Designing a nanobody against UPF0102 protein HMPREF9625_00433

The site on this Lachnospiraceae target, UPF0102 protein HMPREF9625_00433, poses a problem of mixed chemistry. Charged helical side chains lie among nonpolar ones, flanked by aromatic residues on strands and loops, so a binder must cover greasy surface without stranding charges away from water. All structures and binding effects described here are model predictions, not experimental findings.

Target sequence: MQSNKAKNTHLLGEKYENMAVEYLEAMGYSILERNARFHHLETDIIARDGEYLCFIEVKGRKSGSLSSPYEAVSPKKIRFLRTMAEGYLVKQHLSLYDTLCRFDVLCILGEEIELIKNAF

Starting nanobody: QWQLVESGGGLVQAGGSLRLSCTASGFIFEDKTMGWYRQTAGNEREWVAWISVDDYPFYADSVKGRFTISRDNAKNTVYLQMNSLKPEDTAVYYCAAINIFDTSPPREVYWGQGTPVTVSS

Predicted starting complex, target first:
């Protein structure tokens, strides 16, 4: 029986985001922003990994789901995430030329987590 | 070898307009963030505007509402339309290109030679 899909999606998304933050911090990342927005898109997490400013997409599924968290990010979303990175640099007054940016994907399937650095 | 060639600079009276162009060759244009910087003598280059690969523009506060950046991927050209010019806009204007996700050492940053703009009182 389906529960309230919007409510359950919010609760699951918040759970996965919290899991991702904890995992990233354990891996040495410094979290800068959560749920950053640009137009109709969000970047789930912005964080530092050493010298890299990372824009991190969190993809999660319940254990037993038929959906895979490893599906490729669409070319359109990749372009908007690049624009999001540029907007973040403007907001933070960071040099386009001196700031190393990276796109990471953190996949969560149930309790299992895989971090894919430099995903594209 | 790559090139960025700026044009359209010159002398203009305050309140006037200029359109700068920058034509690229020798690298993939459509995967670059294109931008304009400006520099006065004795100072560091100041960011003016960027335009993303997805045609989204960003502007420095000092030029918002007066300058418009655009790009034409078919012509490998980025433009800067400068309206309501002020004497403080006087500078050498430089075109630049970069892929901000390029982690290759050394990171490829492309600069033009500059085009002077003088705005008289």
């Amino acid at each position: 029986m389906q529960s309230n899909k919007a409510k359950n999606t919010h609760l699951l998304g918040e759970k996965y985001e919290n899991m991702a933050v904890e995992y990233l911090e354990a891996m040495g990342y410094s979290i800068l922003e959560r749920n950053a927005r640009f137009h109709h898109l969000e970047t789930d997490i912005i964080a530092r990994d050493g010298e890299y400013l990372c824009f991190i997409e969190v993809k999660g599924r319940k254990s037993g789901s038929l959906s895979s968290p490893y599906e490729a990010v669409s070319p359109k979303k990749i372009r908007f995430l690049r624009t999001m990175a540029e907007g973040y640099l403007v907001k933070q007054h960071l040099s386009l030329y001196d700031t190393l940016c990276r796109f990471d994907v953190l996949c969560i399937l149930g309790e299992e987590i895989e971090l894919i650095k430099n995903a594209f | 070898q790559w090139q960025l060639v700026e044009s359209g600079g010159g002398l203009v009276q305050a309140g006037g307009s200029l359109r700068l162009s920058c034509t690229a060759s020798g690298f993939i244009f459509e995967d670059k963030t294109m931008g304009w910087y400006r520099q006065t003598a004795g100072n560091e280059r100041e960011w003016v505007a960027w335009i993303s690969v997805d045609d989204y523009p960003f502007y420095a506060d000092s030029v918002k509402g007066r300058f418009t950046i655009s790009r034409d991927n078919a012509k490998n050209t980025v433009y800067l339309q400068m309206n309501s010019l002020k004497p403080e806009d006087t500078a050498v204007y430089y075109c630049a290109a970069i892929n901000i996700f390029d982690t290759s050492p050394p990171r490829e940053v492309y600069w033009g030679q500059g085009t002077p703009v003088t705005v008289s009182s």

Numbering is sequential along each chain rather than by an antibody scheme. Substitutions are always in the binder, and each candidate is made from and compared with the baseline, the best design so far.

1. Q: In CDR3, F101 lies against target F55, R82, A85 and C101 to F103, while T103 touches target Y52. What do F101V and T103I do?
A: The candidate is far less likely to bind, by the model. It has no reliable placement, so neither substitution can be singled out.

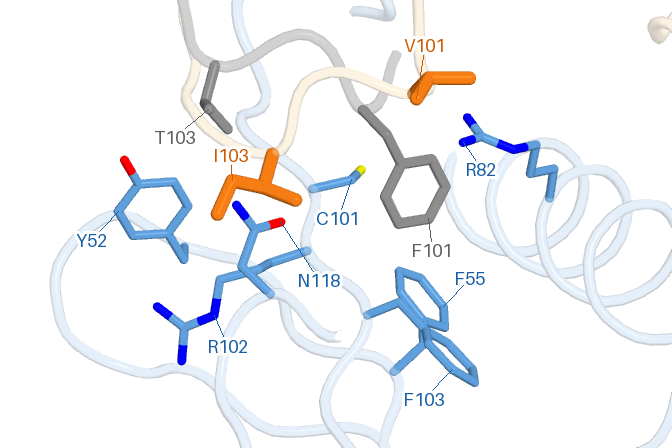
F101V and T103I are overlaid on the earlier pose near target Y52, R82 and F103, with old side chains gray, new ones orange and target residues blue. The close-ups each come from a single predicted structure, whose polar contacts are dashed; the text goes by what most predictions agree on, which may be fewer bonds.

2. Q: CDR2's F58 covers target F38, T83, E86, G87 and V90. How does F58N fare with F101W, beside target R82?
A: Predicted affinity is much lower, and the binding geometry is uncertain. Lost aromatic cover or an oversized tryptophan could be responsible.

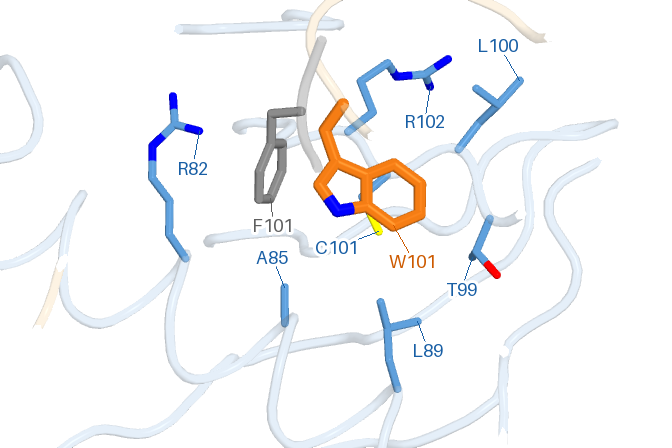
F101W is overlaid on the earlier pose near target R82, A85 and L89.

3. Q: CDR2's W50 contacts target E86, V90 and L96, and CDR3's I98 meets target L96 and Y97. What follows from W50R and I98F?
A: The calculation strongly disfavors the pair and finds no dependable complex. Arginine may be a poor replacement for a broad ring over nonpolar residues, even with a glutamate nearby.

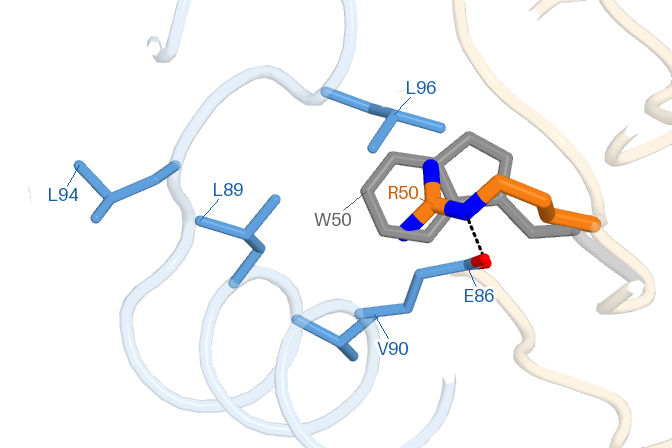
W50R is shown with target E86, V90 and L96.

4. Q: CDR2's S52 hydrogen-bonds to target T83, and F101 rests against target R82 and R102. What about S52R with F101R?
A: The predicted effect is strongly negative. No clear pose emerges, but crowding at binder position 52 and repulsion between arginines are both plausible.

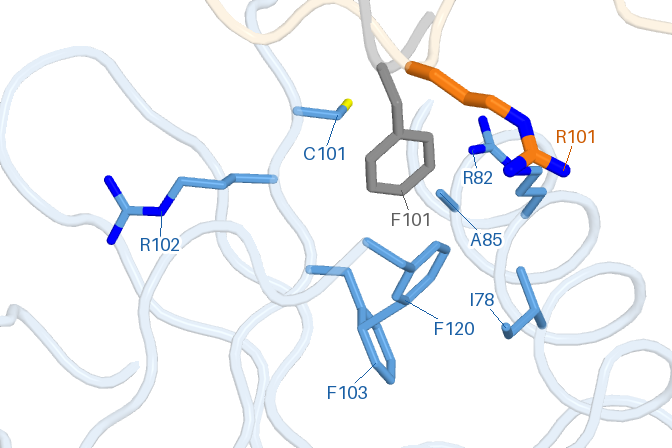
F101R is overlaid on the earlier pose near target R82, R102 and F103.

5. Q: CDR3's R107 hydrogen-bonds to the target T99 backbone and touches target L100. What happens when R107W joins S52T, at the partner of target T83?
A: Together they are predicted to be very harmful, leaving the binder's position unresolved. Threonine keeps a hydroxyl, but its extra methyl, or the tryptophan ring, may not fit.

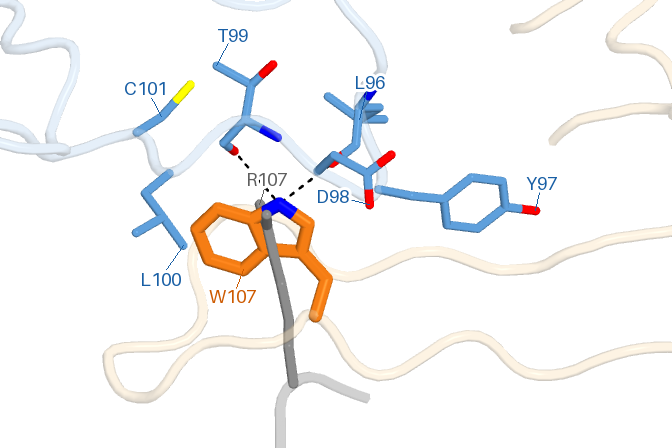
R107W appears beside target Y97, T99 and L100.

6. Q: In CDR3, I98 touches target L96 and Y97, whereas D102 has no lasting contact. How do I98P and D102Q fare?
A: Binding becomes much less likely, by the model, with no trustworthy pose. Proline restricts the backbone and might distort the loop.

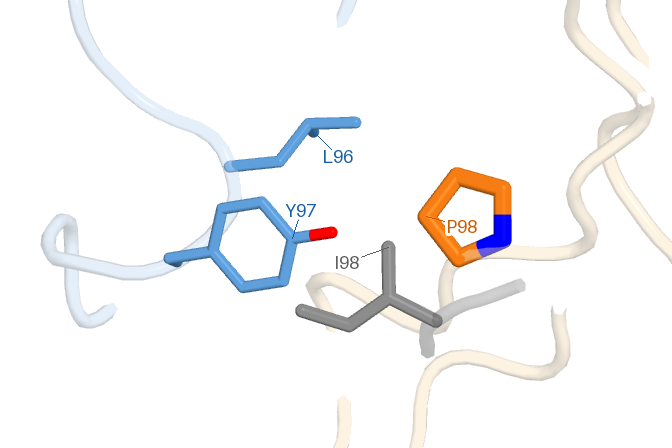
I98P is shown with target L96 and Y97.

7. Q: CDR2's D54 forms a salt bridge with target R79 and touches target F80, while CDR3's P106 has no regular partner. What do D54I and P106R bring?
A: Predicted affinity is higher, and both enter the baseline. I54 lies against target R79, F80 and T83, while R106 makes no persistent contact. Nonpolar packing may outweigh the salt bridge, although the substitutions are not tested separately.

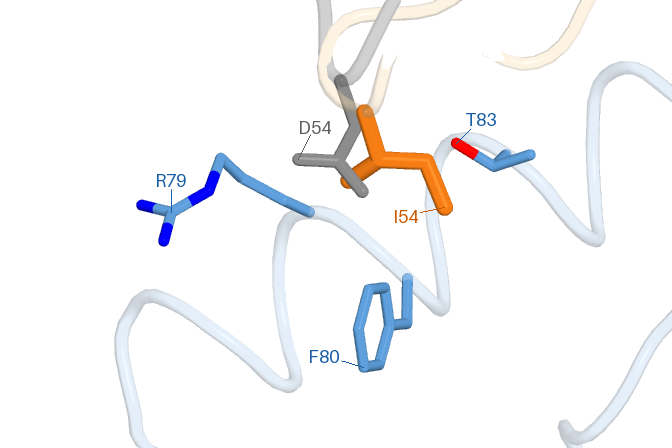
D54I is shown with target R79, F80 and T83.

8. Q: Binder I98 contacts target L96 and Y97, and R107 now hydrogen-bonds to the target backbone at L96 and T99. What comes of I98V and R107Q?
A: The pair is predicted to be harmless but no help, so the baseline stays. V98 only grazes target R82, Q107 has no stable partner, and binder I100 leaves target A85. The lost contacts appear dispensable here.

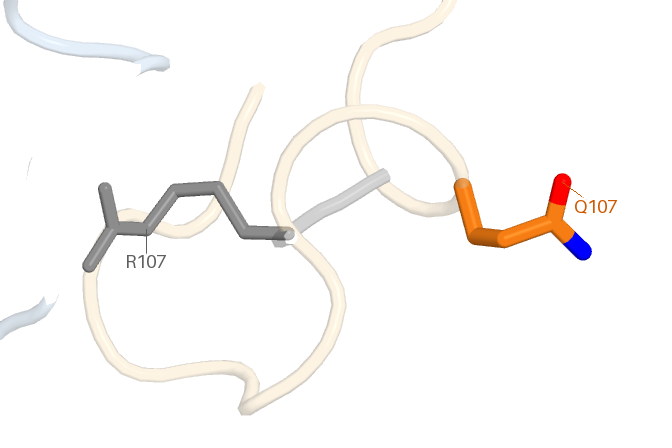
R107Q is shown with the old binder overlaid on the new pose.

9. Q: In CDR3, I100 touches target A85, L96 and C101, and V109 touches target Y97. What is the effect of I100L and V109S?
A: Predicted affinity is about the same, and neither is kept. Binder L100 meets target E86, L89 and L96, while S109 still reaches target Y97. Leucine probably trades one nonpolar fit for another.

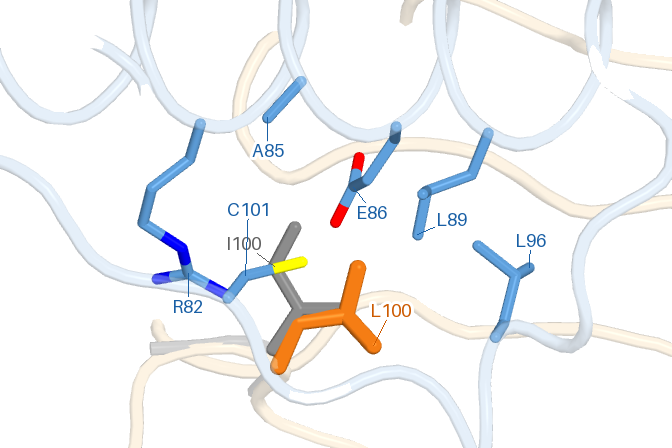
I100L is shown among target A85, E86, L89 and L96.

10. Q: Binder I98 sits on target L96 and Y97, and F101 spans target F55, R82, A85 and C101 to F103. How do I98Q and F101T fare?
A: The calculation favors this candidate, which becomes the baseline. Q98 keeps target L96, and T101 keeps target R82 and F103. Binder I100 gains those same residues, R82 and F103, and binder T103 reaches target N118. The smaller threonine may let its neighbors settle closer.

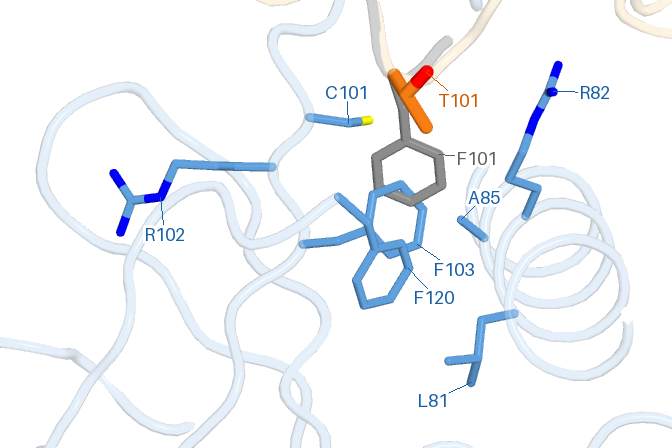
F101T is shown with target R82, A85 and F103.

11. Q: Binder W50 covers target E86, L89, V90 and L96, the last also touched by Q98. What do W50K and Q98F do?
A: A large negative effect is predicted. F98 retains target L96, but K50 holds only target E86, and binder D31 and N99 lose their hydrogen bonds to target R82. Loss of the tryptophan's nonpolar cover is the likelier cause, consistent with candidate 3.

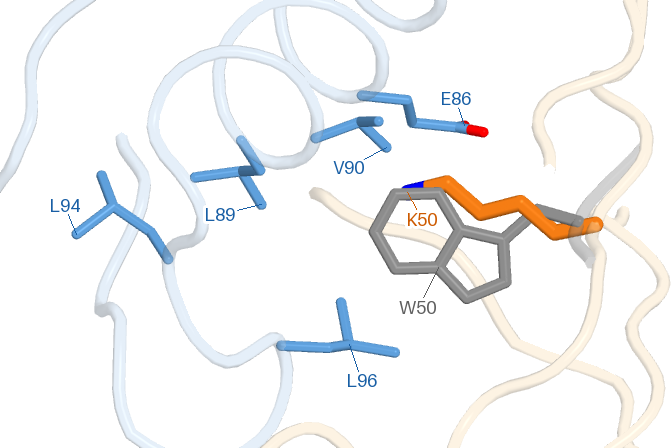
W50K appears beside target E86, L89, V90 and L96.

12. Q: Binder I54 meets target R79, F80 and T83, while I100 nestles among target R82, A85, E86, L89, L96, C101 and F103. What about I54Q with I100R?
A: This pair is heavily disfavored by the calculation and cannot be placed reliably. Both remove nonpolar packing surface, and burying a charge at position 100 could be especially costly.

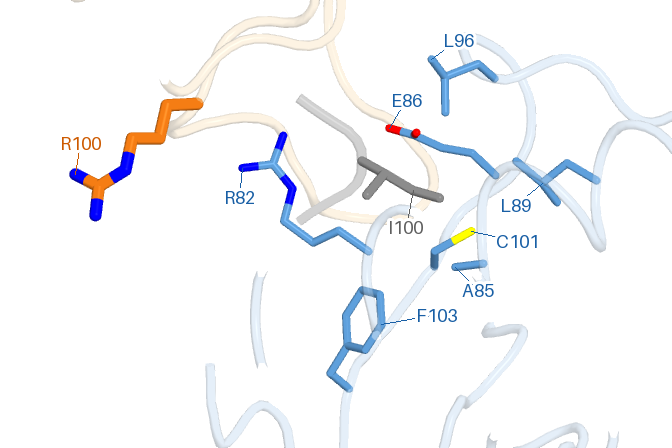
I100R is overlaid on the earlier pose among target R82, A85, L89 and F103.

13. Q: CDR3's N99 hydrogen-bonds to target R82, and T101 touches target R82 and F103. What follows from N99D and T101F?
A: Predicted affinity is lower. D99 forms a salt bridge with target R82 and F101 regains broad contact, but binder W50, I100 and T103 lose target E86, F103 and N118, respectively. The ring may displace its neighbors.

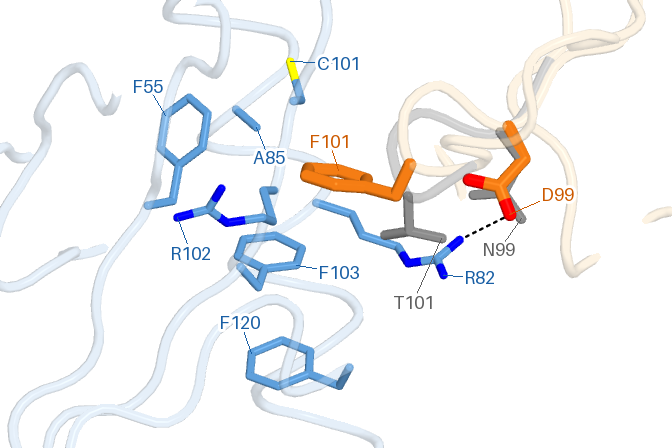
T101F and N99D are shown with target R82, A85 and F103.

14. Q: In CDR2, S52 hydrogen-bonds to target T83, and V53 leans on target R79 and R82. How do S52R and V53Q fare?
A: By the model, the candidate is far less likely to bind, and its pose is unsettled. As in candidate 4, arginine may be too large for the serine's place, though V53Q could contribute.

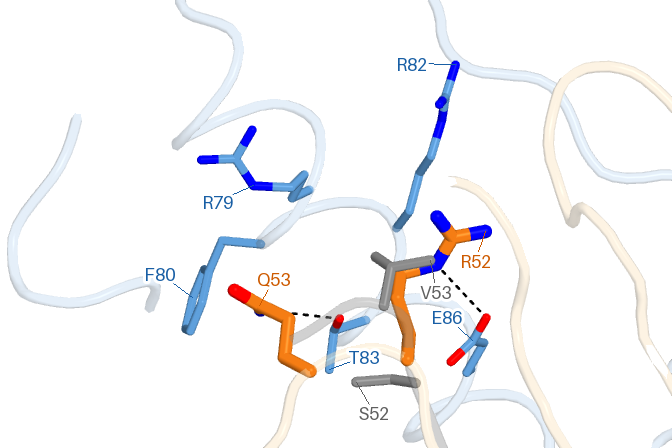
S52R and V53Q are shown with target R79, R82 and T83.

15. Q: CDR2's P57 has no consistent contact, and binder N99 hydrogen-bonds to target R82. What do P57E and N99D bring?
A: The predicted effect is positive, and both join the baseline. D99 forms a salt bridge with target R82, while E57 finds no steady partner. Binder I54 and Y56 gain target L41, and framework Y37 loses target Y97. Charge pairing plausibly helps, but candidate 13 shows that it does not guarantee a gain.

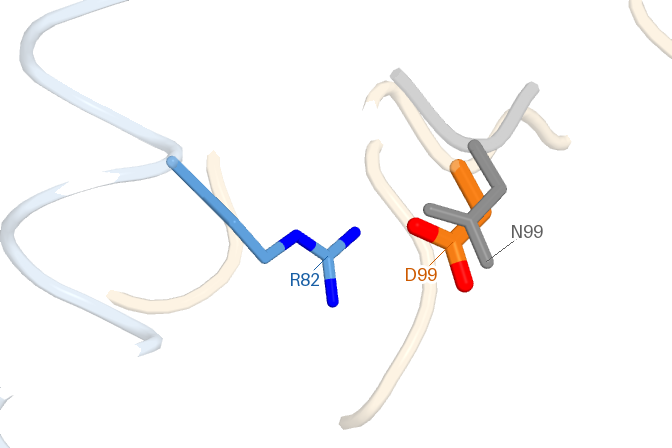
N99D is shown with target R82.

16. Q: Binder Q98 touches target L96, and T101 meets target R82, F103 and F120. What comes of Q98F and T101F?
A: The predicted effect is roughly neutral, so the baseline stands. F98 keeps target L96, F101 spreads over target F55, L81, R82, A85 and C101 to F103, and D99 adds packing against target R82. However, binder I100 loses target L96 and F103, and the binder's D31 backbone loses its hydrogen bond to target R82. Gains and losses may cancel.

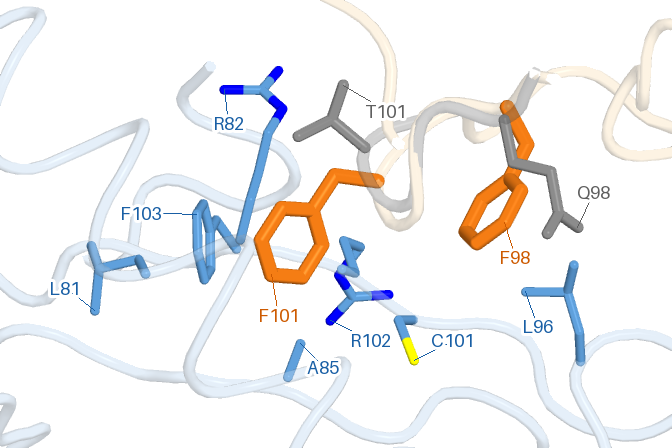
T101F and Q98F are shown with target R82, L96 and F103.

The best design is candidate 15, carrying D54I, P57E, I98Q, N99D, F101T and P106R. Its interface is modelled with confidence, and its predicted affinity is far higher than the starting nanobody's.

Final sequence: QWQLVESGGGLVQAGGSLRLSCTASGFIFEDKTMGWYRQTAGNEREWVAWISVIDYEFYADSVKGRFTISRDNAKNTVYLQMNSLKPEDTAVYYCAAQDITDTSPRREVYWGQGTPVTVSS

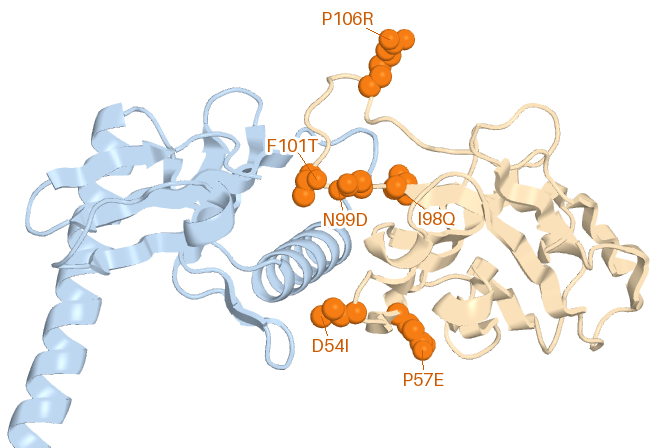
The final complex shows the target in pale blue and the binder in pale orange, with side chains changed from the start as orange spheres.

What does this target want from a binder? The predictions favor aromatic cover from binder W50 and F58 around target E86 and V90, with Y56 against target F38 and H39. They also favor aliphatic side chains at binder position 54, beside target F80, and at position 100, where isoleucine and leucine fare alike.

The favored polar contacts pair a small binder S52 with target T83, binder T33 with target E86, and an acidic binder D99 with target R82. At binder position 101, threonine alongside Q98 is favored, and phenylalanine's broader contact brings no predicted gain. Binder positions 107 and 109 appear to tolerate glutamine and serine, respectively.

The predictions disfavor candidates with a positive charge at binder positions 50, 52, 100 or 101, added bulk at 52, asparagine at 58, or proline at 98. Because every substitution comes with a partner, each of these preferences remains an inference.